# Design review: a minibinder against a Psychrobacter DUF1795 domain-containing protein

Target, a DUF1795 domain-containing protein from Psychrobacter: MKKTVAFACLVGLSQLAVSQTALAKEYCNSRFDYCVDVPSQLKWMPESTNGDGRHFKLANSPAEILIYGSHGPSVLDYTDQQYLAAQKRDYHANTVVTYERKKGSTYTVSGYDENGRIYYHVIKVKNGTQAQLAFNYPKSEKQKMDRIVGQMARSFKLY

Starting design, an 84-residue minibinder: MKKVKLTEEEIEEILKKMLKDSIAYPDQLKFYKREIKKISEEKGLTREEMINKIYKLLLAGNFPSDDPEETKKEIDELIDEVKK

Predicted complex (target, then binder):
């Protein structure tokens, strides 16, 4: 291959690399040891004073985006799996569940909340601690939110 | 070994007065209230057990008090207040 093609590619790769590497920023919570990648279109609201989590905001949207941790399993004297089972029962009793998946230490559930909004919640448990990533938004926001929900949920980890 | 029974609303009133800083209030507190009420109805809790459960709920989203016994005394007084 000729070096002339490599020169043009280096310039293009430089610009593409810069523009592509600025797509998300990681939030890690030091109190409860969870992390999530936050898409760049979201505004970071202040972390709570007790350090359990924060909201994120999408401009010109009523969507609620929340991540937090708690000692929920320990507080209830539940095992981690008993805590997930109790959460599952509570969602089925109090919301319209349209999708759910329980795998290992993660429960993912979505449907319609008591206000008729779409919800998508991911609950992770470890060693008597839980972390939750929660989205609640009107149906009119679904198209805007689907990618954000997918990106954040895929990156959400409890260590 | 006298058992104590609190409604969801009574538990919420106690927690509302004592929680300050959790980002997840009130949404997660609805779940915890229902679970505490369910546990207390199924097993029956003594007053001391109820005070300890409510104190643990505060720890879910708050830092521990510097004086846990004073905090439990406040919960004990609030139980009396909501049971009037």
């Amino acid at each position: 291959m000729k070096k002339t093609v490599a020169f043009a590619c280096l310039v293009g790769l430089s610009q593409l690399a810069v523009s592509q590497t600025a797509l998300a920023k990681e939030y890690c919570n030091s109190r409860f040891d969870y992390c999530v990648d936050v898409p760049s279109q979201l505004k970071w609201m202040p972390e709570s004073t007790n350090g359990d989590g924060r909201h994120f905001k999408l401009a010109n949207s009523p969507a609620e985006i929340l991540i937090y941790g708690s000692h929920g399993p320990s507080v209830l004297d539940y095992t981690d799996q008993q805590y997930l089972a109790a959460q599952k029962r509570d969602y089925h009793a109090n919301t319209v569940v349209t999708y759910e998946r329980k795998k290992g230490s993660t429960y993912t559930v979505s449907g319609y909340d008591e206000n008729g909004r779409i919800y998508y919640h991911v609950i992770k448990v470890k060693n008597g601690t839980q972390a939750q990533l929660a989205f609640n938004y009107p149906k009119s926001e679904k198209q805007k939110m689907d990618r954000i929900v997918g990106q954040m949920a895929r990156s959400f980890k409890l260590y | 070994m006298k058992k104590v029974k609190l409604t969801e609303e009574e538990i919420e009133e106690i927690l509302k007065k004592m929680l300050k800083d959790s980002i997840a209030y009130p949404d997660q507190l609805k779940f915890y209230k229902r679970e505490i009420k369910k546990i207390s109805e199924e097993k029956g809790l003594t007053r001391e057990e109820m005070i300890n459960k409510i104190y643990k709920l505060l720890l879910a989203g708050n830092f521990p008090s510097d004086d846990p016994e004073e905090t439990k005394k406040e919960i004990d007084e609030l139980i009396d207040e909501v049971k009037k």

## The binding site

The site combined a helical face of the target, a neighboring sheet and nearby loops. Binder helix 2 laid Phe31 and Tyr32 against target Leu76 and Tyr83, while binder Lys30 and Arg34 formed salt bridges with target Glu114 and Asp90, respectively. From helix 3, binder Lys53 and Lys56 paired with target Asp77. Binder Ile23, in the loop before helix 2, reached across to target His55, Leu66 and Tyr68 on the sheet.

All structures were predicted, and the effect of each change was inferred from the modelled interface rather than measured. Each round began from the best design so far, called the parent sequence.

## Helix 2 and the target's helical face

Round 1 tested p.Gln28Phe in binder helix 2, and predicted affinity was essentially unchanged. Gln28 had rested against target Tyr68, whereas the phenylalanine only grazed it. Binder Ala60 gained contact with target Val75, but the hydrogen bonds from binder Ile23 to target Asp52 and from binder Tyr32 to target Ser70 were lost. Placing one aromatic ring near another brought no net benefit, and the parent sequence was kept.

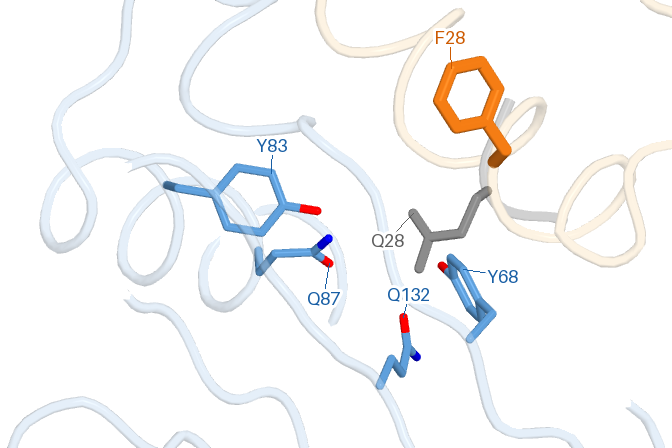
The p.Gln28Phe change, with the old side chain in gray, the new one in orange, and target Tyr68, Tyr83, Gln87 and Gln132 in blue. The close-ups each come from a single predicted structure, whose polar contacts are dashed; only those that persist from model to model count as bonds in the text.

Round 2 combined p.Phe31Tyr in helix 2 with p.Lys56Glu in helix 3, and predicted binding was weaker. The variant could not be placed reliably on the target. Binder Phe31 had nestled among target Leu76, Tyr83, Ala86, Gln87 and Asp90, where an added hydroxyl might be costly to bury. Glu56, meanwhile, put a negative charge where lysine had paired with target Asp77. Either could have been responsible, and both were dropped.

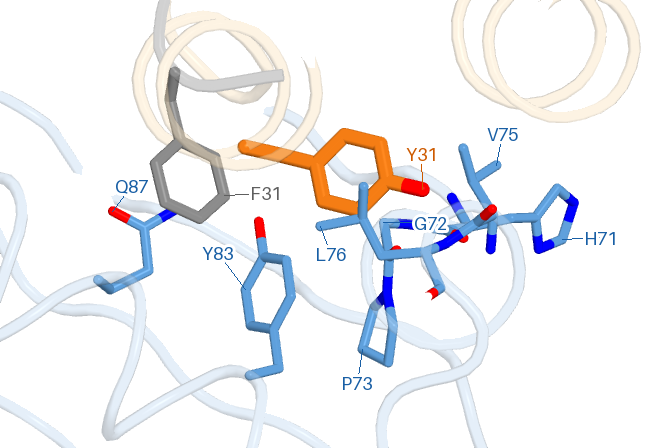
The p.Phe31Tyr change, with the variant laid onto the parent's pose, near target residues including Leu76, Tyr83 and Gln87.

In round 3, p.Glu35Lys in helix 2 and p.Val82Ile in helix 4 were together computed to be strongly unfavorable. No dependable binding arrangement emerged. Binder Glu35 had lain against target Leu76 and hydrogen-bonded to target Tyr78, while Val82 had no persistent contact. Lysine might have eased repulsion from nearby target Asp90, but its side chain cannot accept a hydrogen bond from tyrosine. That makes position 35 the likelier cause, although it was not tested alone. Neither change was kept.

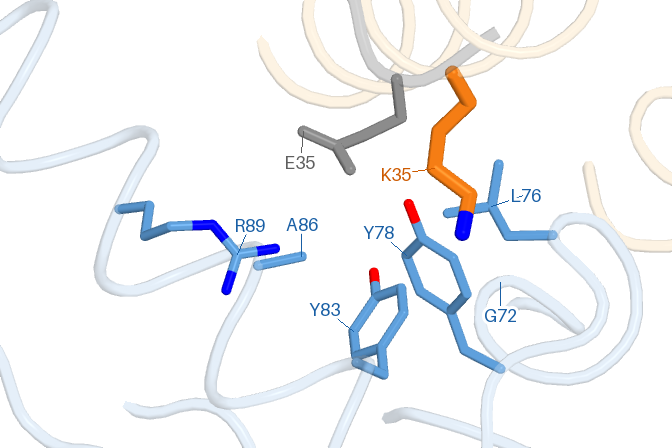
The p.Glu35Lys change, superimposed on the parent's pose, with target residues including Leu76, Tyr78 and Arg89.

## The sheet and the loop around target Asn50

Round 4 introduced p.Ile23Tyr in the loop and p.Asp27Ile in helix 2, and the modelled interface improved. Binder Asp27 had sat near the similarly charged target Glu64, whereas Ile27 made nonpolar contact with target Tyr68. Binder Tyr23 gave up the broad contacts of isoleucine and merely brushed target Asn50 and Asp52.

The binder also shifted. Its Ser22 and Ala24 lost their contacts, but its Tyr25 settled against target His55 and Leu66 and hydrogen-bonded to the backbone of target Gly53. Relief of repulsion and this new packing plausibly both helped, though the round could not separate the changes. The pair entered the parent sequence.

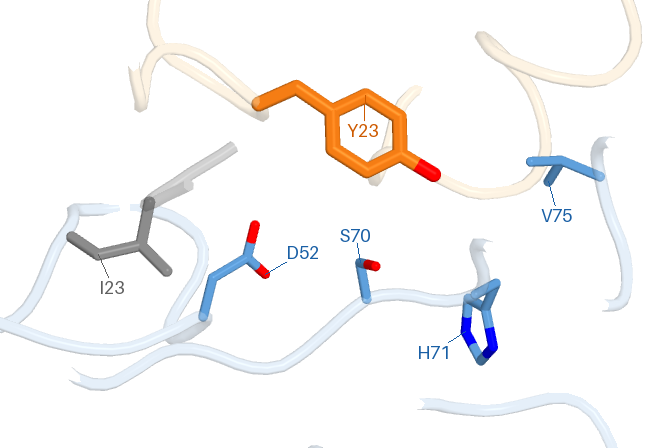
The p.Ile23Tyr change, with the old binder laid onto the new pose, beside target Asp52, Ser70, His71 and Val75.

With p.Gly61Phe in round 5, predicted affinity was much lower. Binder Gly61, at the end of helix 3, had only skimmed target Arg31 and Asn50, and the variant had no trustworthy placement. Glycine can adopt backbone angles that often terminate helices, so the ring may have disturbed the binder's local shape or hindered its approach. The parent sequence stood.

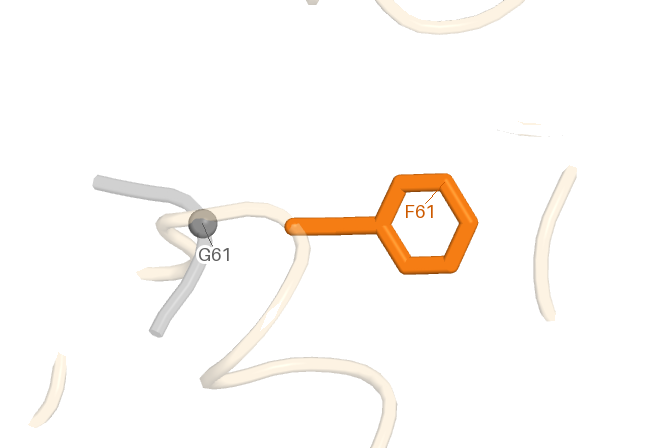
The p.Gly61Phe change, laid onto the parent's pose, with no target residue close enough to be drawn.

Round 6 tried p.Gly61Leu at the same position, and the modelled interface deteriorated sharply. The light contact with target Arg31 and Asn50 again gave way to an uncertain complex. Since aliphatic and aromatic replacements fared alike, the loss of glycine's small size or flexibility probably mattered more than the particular side chain. Gly61 stayed.

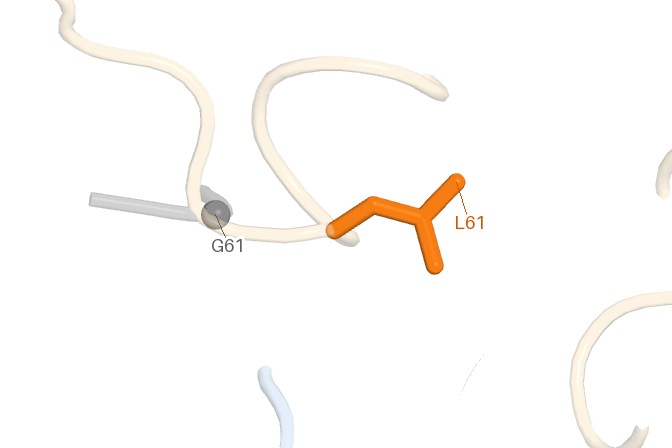
The p.Gly61Leu change on the parent's pose, where no target residue lies near enough to appear.

Round 7 paired p.Lys16Leu in helix 1 with p.Ile27Asp, a combination computed to be unfavorable. Position 16 made no lasting target contact with either side chain. Restoring binder Asp27 traded packing against target Tyr68 for proximity to the acidic target Glu64, and binder Leu57 and Ala60 lost touch with target Val75. This suggested a preference for a nonpolar residue at 27, although an indirect effect of Leu16 remained possible. Both changes were discarded.

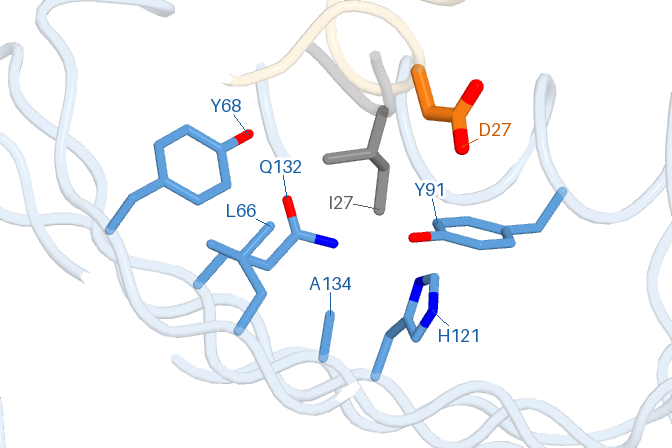
The p.Ile27Asp change among target Leu66, Tyr68, Tyr91, His121, Gln132 and Ala134.

## The salt bridges and neighboring packing

After p.Arg34His in round 8, predicted binding was far weaker. Binder Arg34, on helix 2, had formed a salt bridge with target Asp90 and leaned on target Asn94. The shorter, mostly neutral histidine instead packed and hydrogen-bonded with target Arg89. The binder moved, and its Tyr25 left target Gly53, His55 and Leu66. New contacts from binder positions 23, 27 and 31 apparently did not compensate, so arginine was retained.

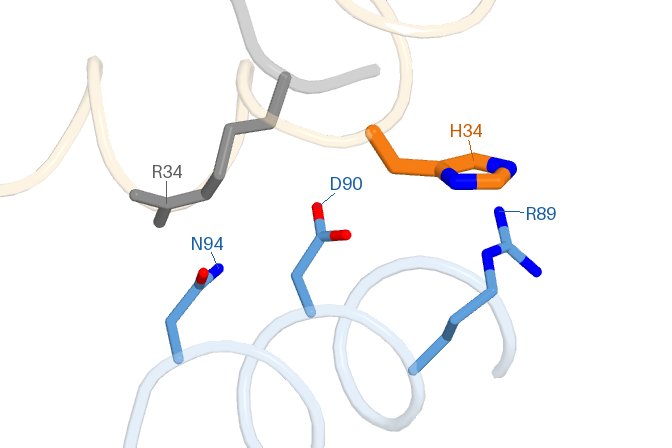
The p.Arg34His change beside target Arg89, Asp90 and Asn94.

Round 9 made p.Lys38Asp in helix 2 and p.Lys56Val in helix 3, and the modelled interface deteriorated greatly. Binder Asp38 removed a positive charge near target Arg89 but found no stable partner. Binder Val56 still touched target Val75, yet lacked lysine's salt bridge to target Asp77 and its hydrogen bond to the backbone of target Ser74. The binder shifted, and its Tyr25 again left the sheet. Together with round 2, this pointed to Lys56 as valuable, though neither round isolated it. The pair was set aside.

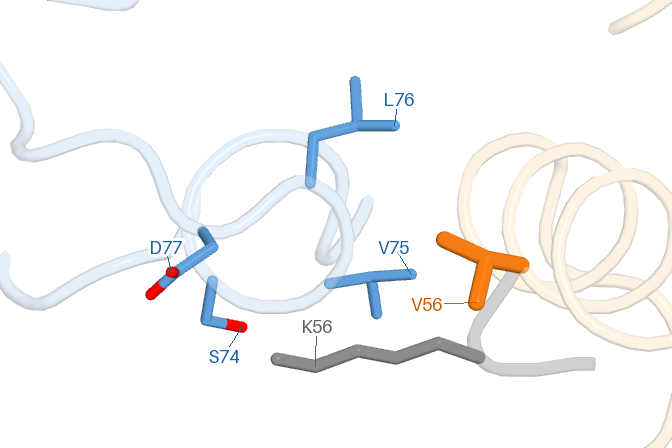
The p.Lys56Val change with target Ser74, Val75, Leu76 and Asp77.

For p.Tyr23Ile with p.Ile27Glu in round 10, predicted affinity was lower. Binder Ile23 rested on target Ser48 in place of tyrosine's faint loop contacts, while binder Glu27 lost the packing against target Tyr68 and gained nothing consistent. As in round 7, an acid seemed a poor match for the largely hydrophobic surface facing position 27. The parent sequence was unchanged.

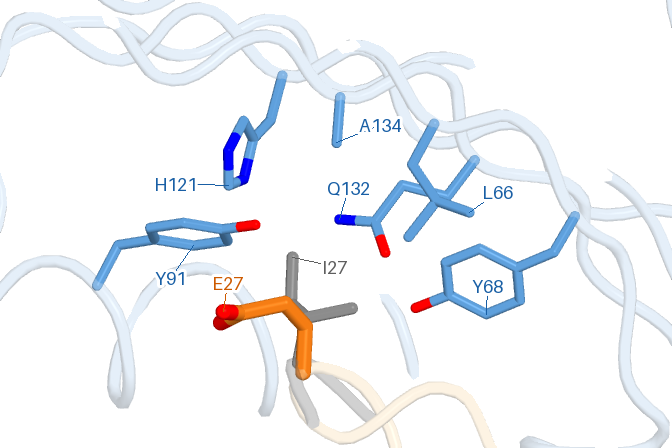
The p.Ile27Glu change near target residues including Leu66, Tyr68 and His121.

Round 11 brought together p.Tyr32Ser in helix 2 and p.Asn62Arg in the loop after helix 3, and the result was computed to be highly unfavorable. Binder Tyr32 had covered target Gly72, Val75 and Leu76, and binder Asn62 had lain against target Arg31 and Asn50. Serine would leave much of that patch uncovered, and arginine could repel target Arg31. Without a credible model of the complex, these explanations remained conjecture. Neither change went forward.

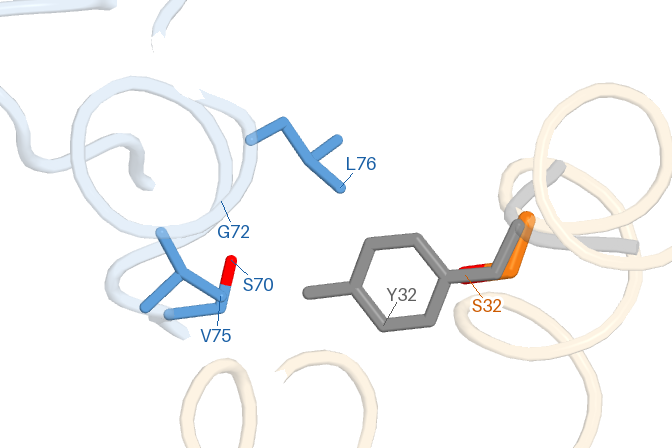
The p.Tyr32Ser change with target Ser70, Gly72, Val75 and Leu76.

In round 12, p.Asn52Glu in helix 3 made predicted binding stronger. Neither side chain touched the target consistently, so the contacts did not explain the gain. Glutamate generally suits helices better than asparagine and may have steadied the segment carrying binder Lys53 and Lys56. The change joined the parent sequence.

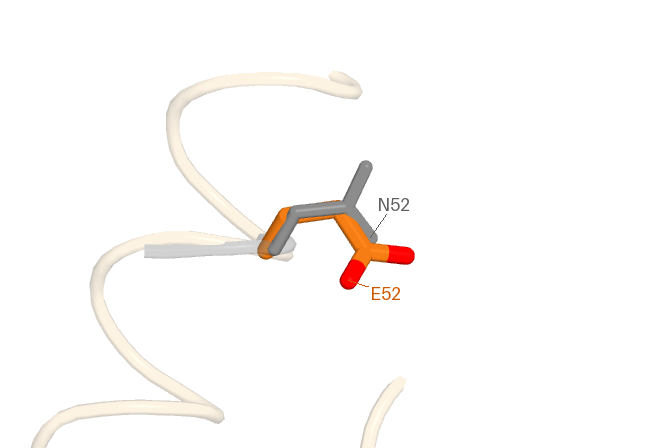
The p.Asn52Glu change, with no target residue close enough to be shown.

## The contact helices and the adjoining loop

Round 13 tested p.Phe31Glu with p.Leu59Asp, and predicted affinity was far lower. The binder no longer had a well-defined position on the target. Its Phe31 had filled the pocket by target Leu76 and Tyr83, while its Leu59, on helix 3, had only glanced off target His71 and Val75. Glu31 would bring a charge into that pocket, close to target Asp90, and Asp59 might also have destabilized its helix. Both were rejected.

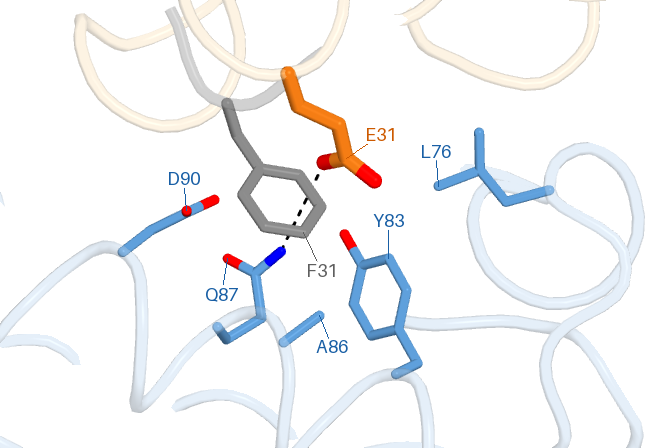
The p.Phe31Glu change among target Leu76, Tyr83, Ala86, Gln87 and Asp90.

With p.Arg34Leu in round 14, the modelled interface deteriorated severely. Leucine lay against target Arg89, Asp90 and Ala93 but could not reproduce arginine's salt bridge to Asp90. As with histidine, the binder shifted and its Tyr25 lost hold of the sheet. These single changes suggested that the long, charged arginine helped set the position of the whole binder. Arg34 remained.

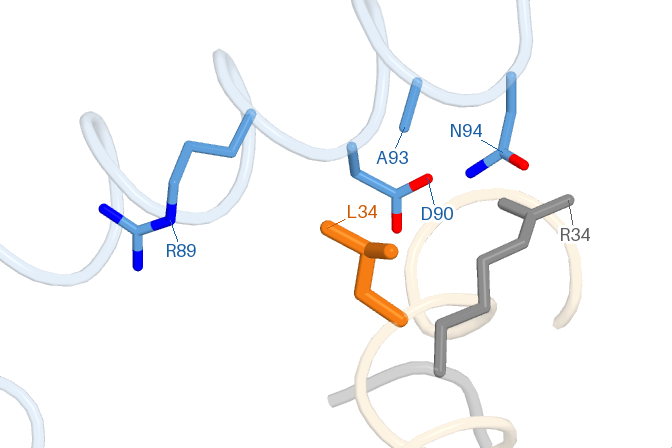
The p.Arg34Leu change next to target Arg89, Asp90, Ala93 and Asn94.

Round 15 combined p.Lys5Glu, near the binder's N terminus, with p.Tyr23Ile, and predicted affinity was higher. Position 5 had no sustained target contact before or after. Binder Tyr23 by now rested on target Ser48, and isoleucine did the same. Elsewhere, binder Phe63 gained contact with target Arg31, while binder Tyr25 lost its hydrogen bond to target Gly53. These differences did not clearly account for the gain, but Tyr23 was evidently dispensable. Both changes were carried forward.

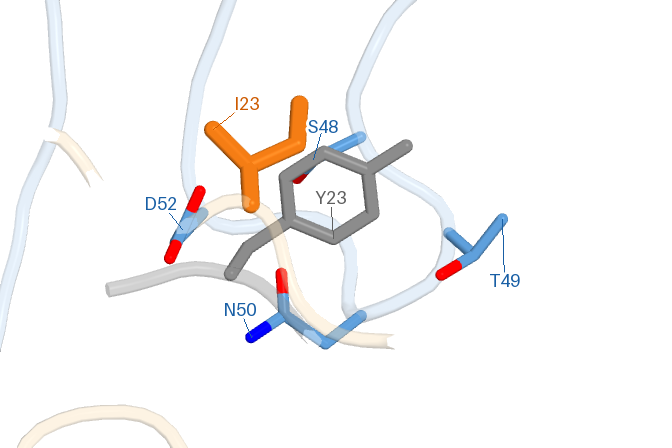
The p.Tyr23Ile change alongside target Ser48, Thr49, Asn50 and Asp52.

Round 16 made p.Glu35Asp in helix 2 and p.Leu57Met in helix 3, and predicted binding was much weaker. The shorter binder Asp35 lost the hydrogen bond and packing with target Tyr78 and scarcely reached target Leu76. Binder Met57 also gave up leucine's contact with Leu76, as did binder Phe31 when the pose shifted. Though chemically conservative, the pair seemed to undo the packing around that target leucine, and it was not adopted.

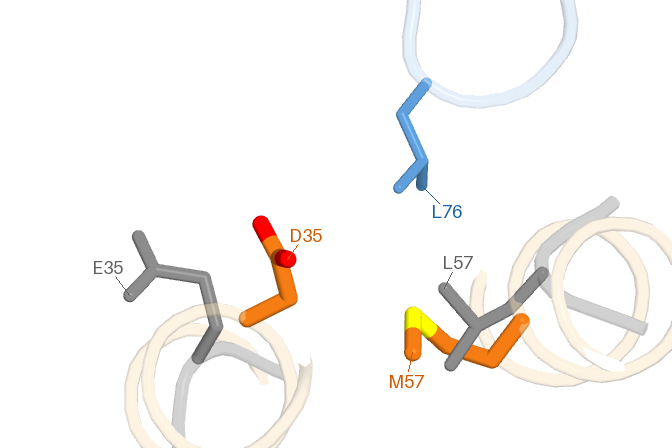
The p.Glu35Asp and p.Leu57Met changes around target Leu76, with the old binder laid onto the new pose.

## The resulting design

The best design overall came from round 15: MKKVELTEEEIEEILKKMLKDSIAYPIQLKFYKREIKKISEEKGLTREEMIEKIYKLLLAGNFPSDDPEETKKEIDELIDEVKK

It differed from the start by p.Lys5Glu, p.Asp27Ile and p.Asn52Glu, position 23 having returned to isoleucine. Its predicted binding was far stronger than that of the starting design, and its interface was modelled with confidence. Of the changed residues, only Ile27 steadily contacted the target, now at His121.

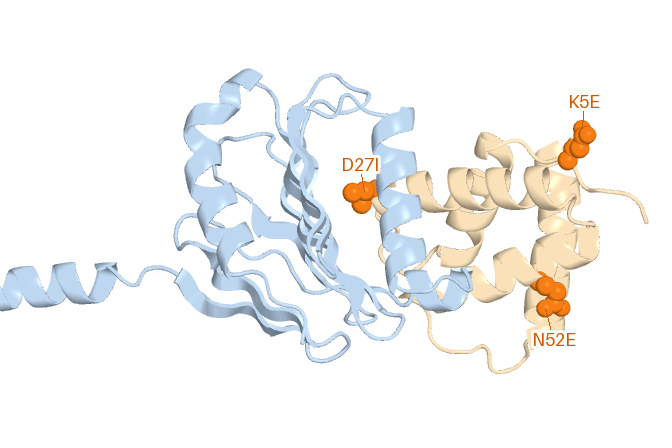
The whole final complex, with the target in pale blue, the binder in pale orange and the side chains that differ from the start as orange spheres.

## What this target wants from a binder

The predictions favored close packing around target Val75, Leu76 and Tyr83. Binder Phe31 supplied a nonpolar ring, supported by Leu57 and Ala60, while binder Glu35 had the length to hydrogen-bond to target Tyr78 and binder Tyr32 reached target Ser70. Evidence for these side chains came from contacts and paired changes, so their individual importance remained uncertain. On the sheet, the favored arrangement placed binder Tyr25 over target His55, Leu66 and Tyr68, with a hydrophobic residue at binder position 27.

Around this core, the models preferred long, positively charged side chains facing the target's acids, most clearly binder Arg34 opposite Asp90 and probably binder Lys56 opposite Asp77. Binder Lys30 and Lys53 also formed salt bridges but were never varied. Binder positions 23 and 28 tolerated some variation, and glutamate was favored at 52 despite making no steady contact.

The changes to avoid, according to the predictions, were bulky replacements for binder Gly61, loss of the arginine at 34, and probably acids at 27 or 31, shortening or charge reversal at 35, and loss of the positive charge at 56.